Biochemist: PPP2R1A, here from a digenean fluke, is the scaffold subunit of protein phosphatase 2A. The site is mostly helical and poses a mixed chemical problem: greasy leucine, isoleucine, methionine, cysteine and phenylalanine side chains lie close to glutamates, a lysine and exposed backbone. What must a small helical binder do there?

Structural biologist: It has to cover the greasy part without stranding polar groups, and place charges opposite their partners. Every structure here, and every gain, loss or tie, is a computed estimate, not a measurement.

Biochemist: These are the two chains, the second being our first template.
Target, PPP2R1A: MSSELADESLFLIAIFVDELRNDKMQTRLASVKKLNTIALALEPERTRNELIPFLAEIIYHEDEVLREMAQQLAEFVPLVGGSEYVHCLLPPLEGLASVEEEHMIMPCACFTGFVKYT
Starting binder: LSEAAKNMSLKQLRRYLKILRKQIKFLRRKGNKSKEEREMLELFEEAFAELKILAKEKEKEEAKKKN

Computed backbone of the complex, before any changes:
């Protein structure tokens, strides 16, 4: 059936990492569009510990890719485990804010809503 | 204040306030803001004011522990 190394979550991260390093922007964009699905499959603990730190390291992309990353990150507070864990999103948000202020409006609004009201 | 805000350290709050300040400055300078953008600016300004107060309270707590 499956080996001890056939953890689908680890395989998903490896594929995502490989695709995000592709030379073609369209491949990278397609990969970024799957971030929320990947985070759901990983569940909150792995999303926080394995996916989020990787996103903080790979923030330099074209505007179209960055816009998509911002849209995906705007939905990440529940995916990392909710209000108690929102601070783990600070590094990727700081990276995005240093490059594109306009793309930060939505992620910042969602993050702020959780911080202020939940 | 929410549970998330109360659980943030002083260092984390300062990092978040820096992000909010950048977003507030961006939105204040932007012309032709949509209704949604104006609502987000209000949200950010309110959150900034509240979190700045929380950060000052945490600074006082740290100062009291030492001397």

Biochemist: The first step pairs p.Phe26Glu on helix 2 with p.Leu43His on helix 3. In which direction do they push binding?

Structural biologist: Sharply downward, by prediction. In the template, Phe26 packs against the target's Glu101, Glu102 and Ile105, while Leu43 covers Ala109, Thr112 and Lys116. The variant has no reliable modelled placement, so its new contacts are unknown. A likely factor is Glu26's negative charge beside two target glutamates, but the pair can't be separated. The template stays unchanged.

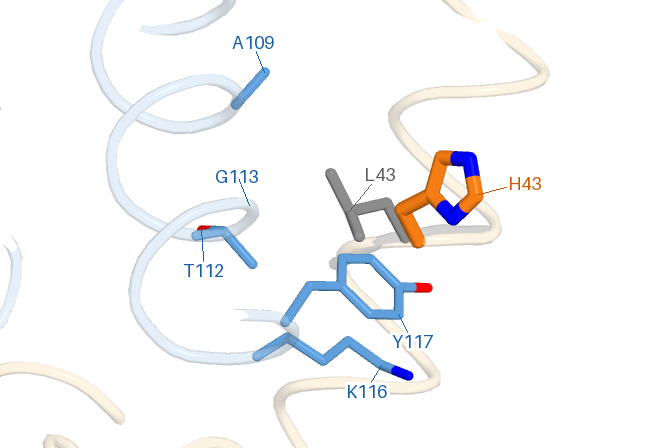
Close-up of p.Leu43His laid onto the earlier design's pose, with the old side chain gray, the new one orange and target residues including Ala109, Thr112 and Lys116 blue. In every panel, a dashed line is a polar contact in that particular model; the discussion ignores those that don't recur across predictions.

Biochemist: Next is p.Phe26Met alone. I'm tempted to drop it from the panel. Would that mean missing a better binder?

Structural biologist: No, drop it; predicted binding declines. Met26 still packs on Glu101 and now reaches Met104, but it loses Glu102 and Ile105. Elsewhere, Tyr16 loses its hydrogen bond to Thr112, and Gln23 loses one to the backbone of Glu101. Perhaps methionine, lacking an aromatic ring, is a poorer cover here. We keep Phe26.

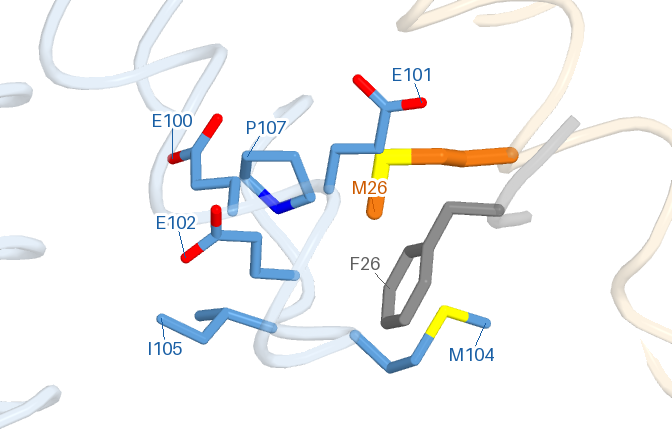
Close-up of p.Phe26Met with target residues including Glu101, Met104 and Ile105.

Biochemist: The following step joins p.Gln23Arg on helix 2 to p.Glu46Tyr on helix 3. Would they strengthen how the binder grips the target?

Structural biologist: No, the modelled grip weakens greatly. In the template, Gln23's side chain hydrogen-bonds to the backbone of Glu101 and Ile105 and packs on Met104 and Cys108. Glu46 forms a salt bridge with the target's Lys116. The variant's own contacts can't be read with confidence. One inference is that Arg23 brings a full charge to a spot lined by Met104 and Cys108, though Tyr46 may share the blame. Neither mutation is carried forward.

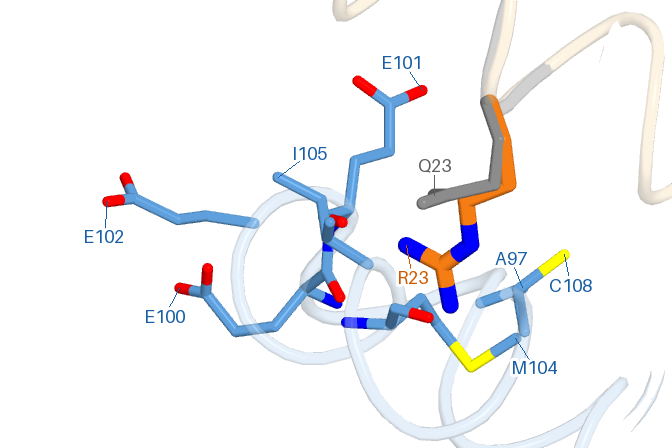
Close-up of p.Gln23Arg laid onto the earlier design's pose, with target residues including Glu101, Met104, Ile105 and Cys108.

Biochemist: Now p.Tyr16Met on helix 2 comes with p.Met40Leu on helix 3. Are they deleterious to binding of the target?

Structural biologist: Yes, the pair is predicted to be deleterious. Tyr16 packs on Leu90, Phe111, Thr112 and Val115 and hydrogen-bonds to Thr112; Met40 packs on Ile105, Met106 and Ala109. The variant's placement is uncertain, so we can't list what replaces these. Methionine can't supply tyrosine's hydroxyl, which may matter, but the effect of Leu40 isn't isolated. The template keeps Tyr16 and Met40.

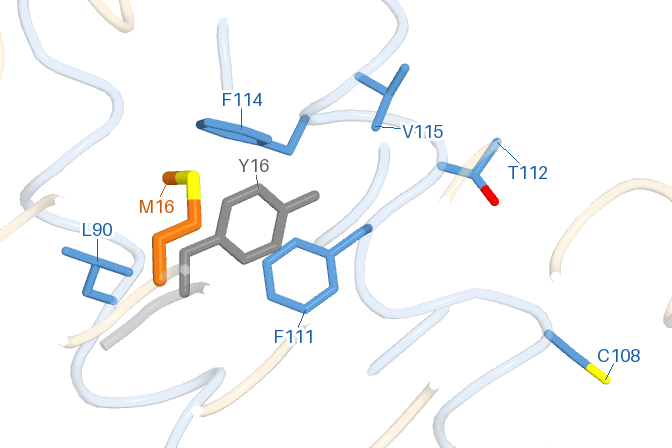
Close-up of p.Tyr16Met with target residues including Leu90, Phe111, Thr112 and Val115.

Biochemist: Where does the p.Lys22His variant, on helix 2, land relative to the running best?

Structural biologist: Below it, by prediction. Lys22's side chain hydrogen-bonds to the backbone of the target's Ala97. No dependable placement emerges for His22, but its shorter side chain may fail to keep that bond. As the only change, it accounts for the decline, and Lys22 stays.

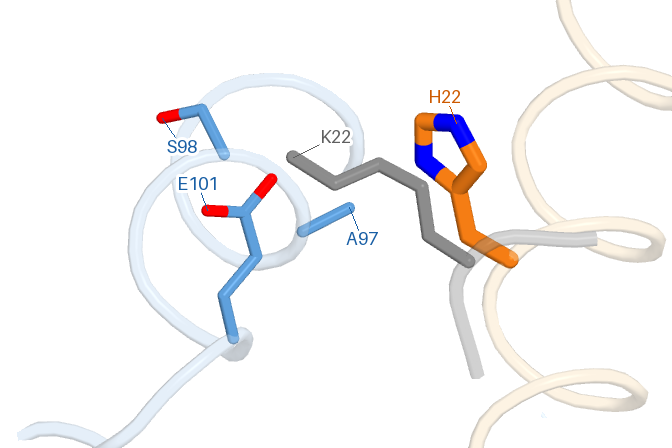
Close-up of p.Lys22His with target residues Ala97, Ser98 and Glu101.

Biochemist: Then p.Gln12His on helix 2 arrives with p.Leu43Met on helix 3. Which way does binding go?

Structural biologist: Upward, in the predictions. Yet the contacts hardly change: His12 packs on His87 and Leu90 as Gln12 did, and Met43 covers Ala109, Thr112 and Lys116 as Leu43 did. Met40 even loses its contact with Ile105. The contacts don't explain the gain or say which mutation earns it. Both enter the template.

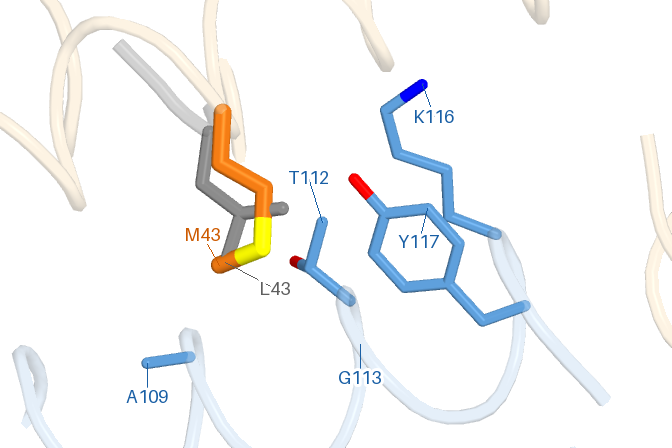
Close-up of p.Leu43Met with target residues including Ala109, Thr112 and Lys116.

Biochemist: On that updated template, the mutation is p.Gln23Phe. Would leaving it out mean missing a better binder?

Structural biologist: Yes, keep it; the model expects better binding. Phe23 gives up Gln23's hydrogen bonds to the backbone of Glu101 and Ile105. In return it packs on Ala97, Met104, Pro107, Cys108 and Phe111. The whole pose shifts, and Ser2's side-chain hydrogen bond moves from the backbone of Val115 to that of Tyr117. An uncharged aromatic ring plausibly suits this greasy patch better than glutamine or a charged arginine. Phe23 joins the template.

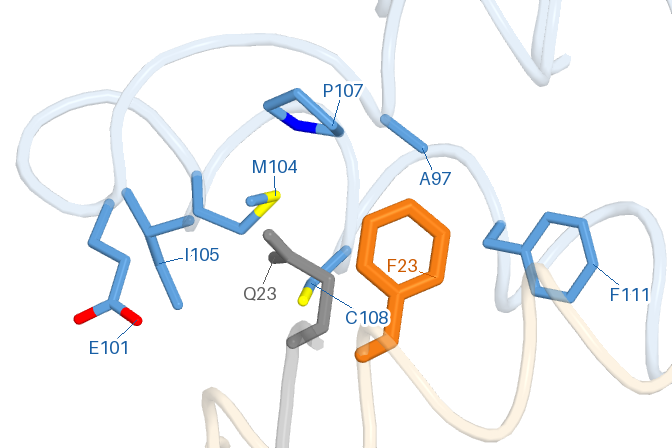
Close-up of p.Gln23Phe with target residues including Met104, Pro107, Cys108 and Phe111.

Biochemist: Would p.Ala49Lys, on helix 3, strengthen the grip?

Structural biologist: No, predicted binding stays roughly where it was. Neither Ala49 nor Lys49 has a steady target contact, which fits the flat result. Tyr16 gains packing on Val86, with no clear benefit. The template keeps Ala49.

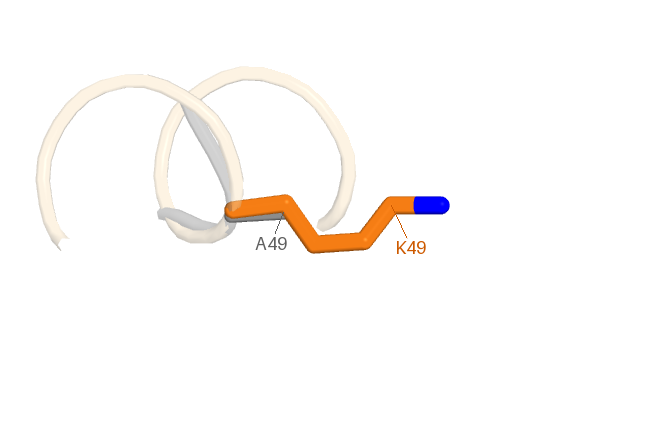
Close-up of p.Ala49Lys, with no target residue close enough to be drawn.

Biochemist: Two helix 3 mutations come next, p.Met40Leu and p.Phe44Leu. Is the combination deleterious?

Structural biologist: Yes, strongly so by prediction. Leu40 keeps Met40's packing on Cys108, Ala109 and Thr112. Phe44, however, packs on Cys108, Phe111, Thr112 and Val115, and Leu44 has only slight contact with Phe111 and Val115. Tyr16 also loses hydrogen bonds to Thr118 and the backbone of Phe114. Leucine's smaller side chain may leave this patch undercovered, but the two changes aren't tested apart. The template holds.

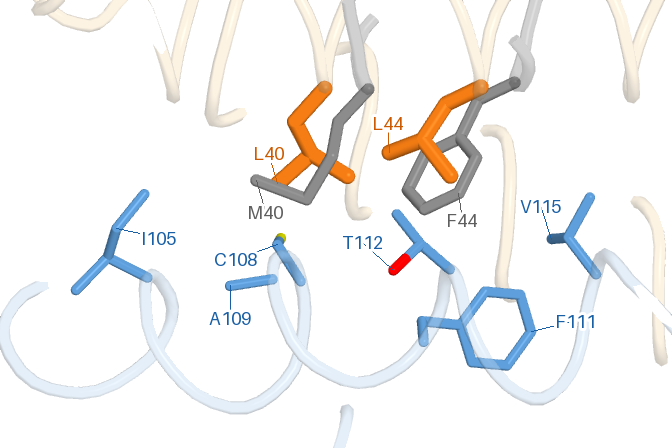
Close-up of p.Met40Leu and p.Phe44Leu with target residues including Cys108, Phe111, Thr112 and Val115.

Biochemist: Where does the variant with p.Arg15Tyr and p.Leu27Phe, both on helix 2, land against the running best?

Structural biologist: Far below it, in the computed ranking. That is surprising from packing alone: Tyr15 touches Leu90, Pro91 and Glu94, and Phe27 adds Ile105 to Leu27's contact with Cys108. But Arg15 makes a salt bridge with Glu94, while Tyr15 offers only a hydrogen bond. Losing the positive charge opposite that glutamate is a reasonable suspect, though Phe27 isn't cleared. Arg15 and Leu27 remain.

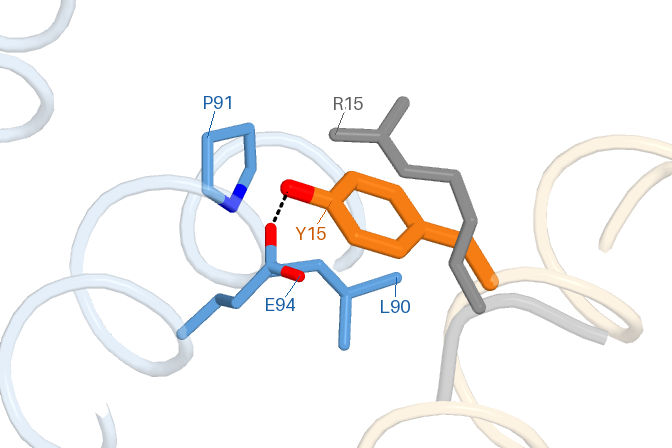
Close-up of p.Arg15Tyr with target residues Leu90, Pro91 and Glu94.

Biochemist: In which direction does p.Arg29Lys, also on helix 2, push binding?

Structural biologist: Nowhere; it is predicted to stay put. Arg29 and Lys29 both form a salt bridge with the target's Glu101, so the positive charge is probably what counts. Met40 loses its packing on Ala109 without visible cost. The template retains Arg29.

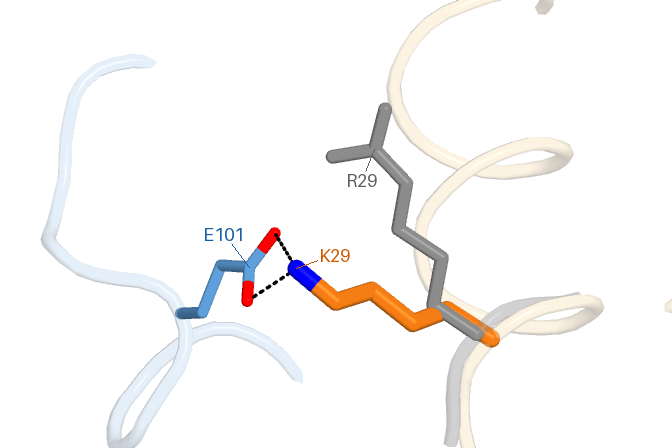
Close-up of p.Arg29Lys with target residue Glu101.

Biochemist: Consider p.Leu1Lys in the opening loop with p.Met43Phe on helix 3. Would dropping them lose us a better binder?

Structural biologist: No, drop them; the pair is predicted to bind less well. Phe43 keeps Met43's packing on Thr112 and Val115 and adds Lys116. Leu1 makes slight contact with Thr118; Lys1 makes slight contact with Lys116, Tyr117 and Thr118. Ser2 loses its hydrogen bond to the backbone of Tyr117. Placing Lys1 near the target's like-charged Lys116 may hurt, but Phe43 could contribute too. Leu1 and Met43 stay.

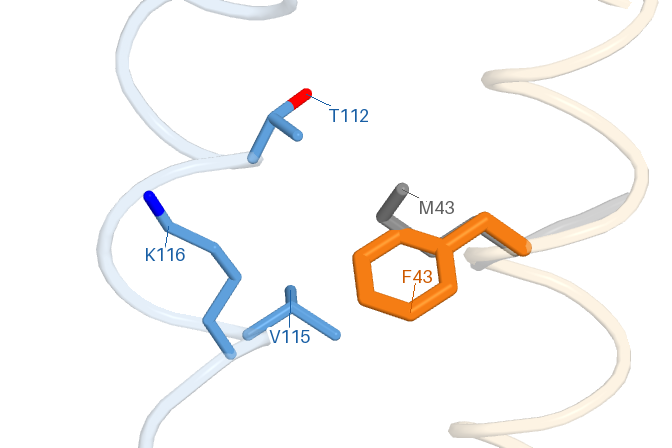
Close-up of p.Met43Phe with target residues Thr112, Val115 and Lys116.

Biochemist: Would p.Ile19Leu on helix 2, together with p.Glu50Asp on helix 3, strengthen the hold on the target?

Structural biologist: Yes, the predicted hold strengthens. Still, Leu19 packs on Leu93, Glu94 and Phe111 just as Ile19 does, and neither Glu50 nor Asp50 has a steady target contact in this pose. Tyr16 and Lys22 each lose a contact. Nothing listed explains the improvement, and the pair leaves the credit open. Both mutations go into the template.

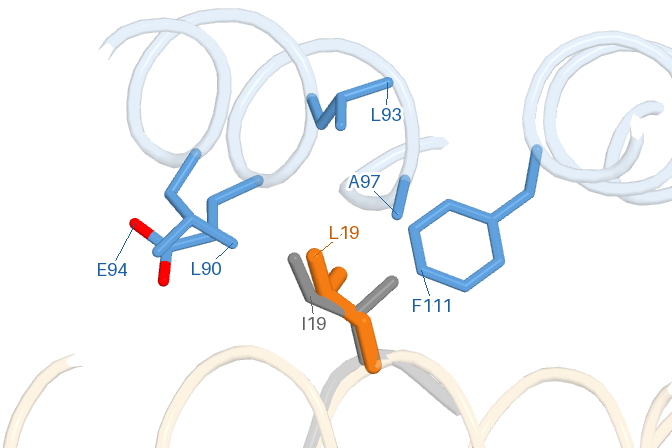
Close-up of p.Ile19Leu with target residues including Leu93, Glu94 and Phe111.

Biochemist: p.Arg29Lys returns, now with p.Asn32Asp in the loop after helix 2. Is this deleterious?

Structural biologist: No, it is neutral by prediction. Lys29 again keeps the salt bridge with Glu101, and position 32 has no steady target contact with either residue. That agrees with the earlier result for Lys29 alone. The template is unchanged.

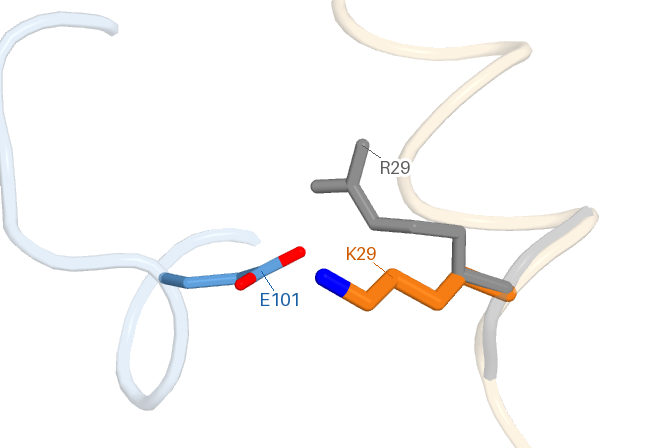
Close-up of p.Arg29Lys with target residue Glu101.

Biochemist: On helix 3, p.Glu37Lys is joined by p.Phe44Tyr. Where do they land relative to the template?

Structural biologist: Far below it, according to the model. Lys37 loses Glu37's packing on Ile105. Tyr44 gains hydrogen bonds to the backbone of Ile105 and Ala109, but gives up Phe44's packing on Phe111 and Val115. Putting a polar hydroxyl in a largely greasy patch may cost more than those bonds return. Lys37 could also be responsible, so the template keeps Glu37 and Phe44.

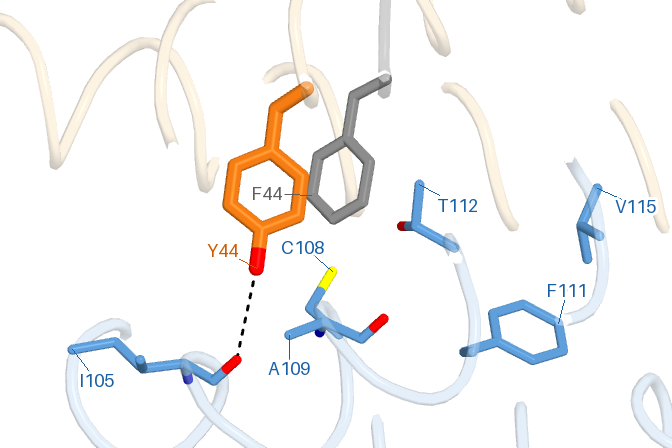
Close-up of p.Phe44Tyr with target residues including Ile105, Ala109, Phe111 and Val115.

Biochemist: Now p.Leu20Tyr on helix 2 accompanies p.Phe44Leu on helix 3. In which direction do they push binding?

Structural biologist: Upward, by prediction. Leu20 packs on Phe111 alone; Tyr20 covers Phe111 and Val115 and hydrogen-bonds to Thr118. Leu44 keeps Phe111 and Thr112 but loses Cys108 and Val115. Tyr16 trades its bond to Thr118 for one to the backbone of Val86. Tyr20's larger aromatic side chain may compensate for the smaller Leu44, though neither is tested alone. Both enter the template.

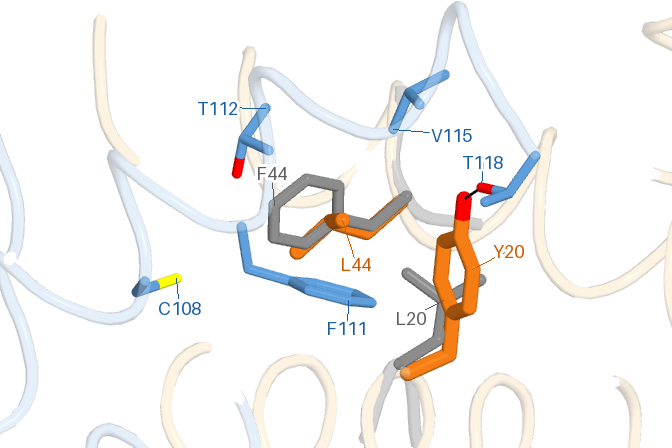
Close-up of p.Phe44Leu and p.Leu20Tyr with target residues including Phe111, Thr112, Val115 and Thr118.

Biochemist: Which design finishes on top?

Structural biologist: This last one, predicted to be far better than the start. It carries His12, Leu19, Tyr20, Phe23, Met43, Leu44 and Asp50.
Final binder: LSEAAKNMSLKHLRRYLKLYRKFIKFLRRKGNKSKEEREMLEMLEEAFADLKILAKEKEKEEAKKKN

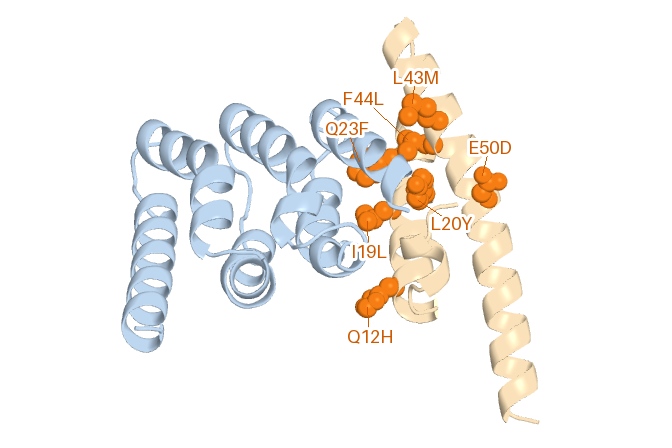
The whole final complex, with the target pale blue, the binder pale orange and the side chains that differ from the start shown as orange spheres.

Biochemist: So what does this target want from a binder?

Structural biologist: The predictions favor helix 2 as the main contact surface. Position 23 wants an uncharged aromatic side chain over Met104, Cys108 and Phe111, and position 26 favors phenylalanine over methionine. Position 22 wants lysine, bonded to the backbone of Ala97. Position 29 needs a positive charge for Glu101, from arginine or lysine alike. Arg15 facing Glu94 and the tyrosine at 16 look worth keeping, although their replacements were tested only in pairs.

On helix 3, Met43 is favored, with the caveat that all its alternatives came in pairs. Position 44 depends on context: leucine fails beside Leu40 but succeeds beside Tyr20, while tyrosine fails beside Lys37. Avoid placing negative charge near Glu101 and Glu102, or positive charge near Lys116. Position 49 tolerates lysine, but with no target contact there, it offers little to gain.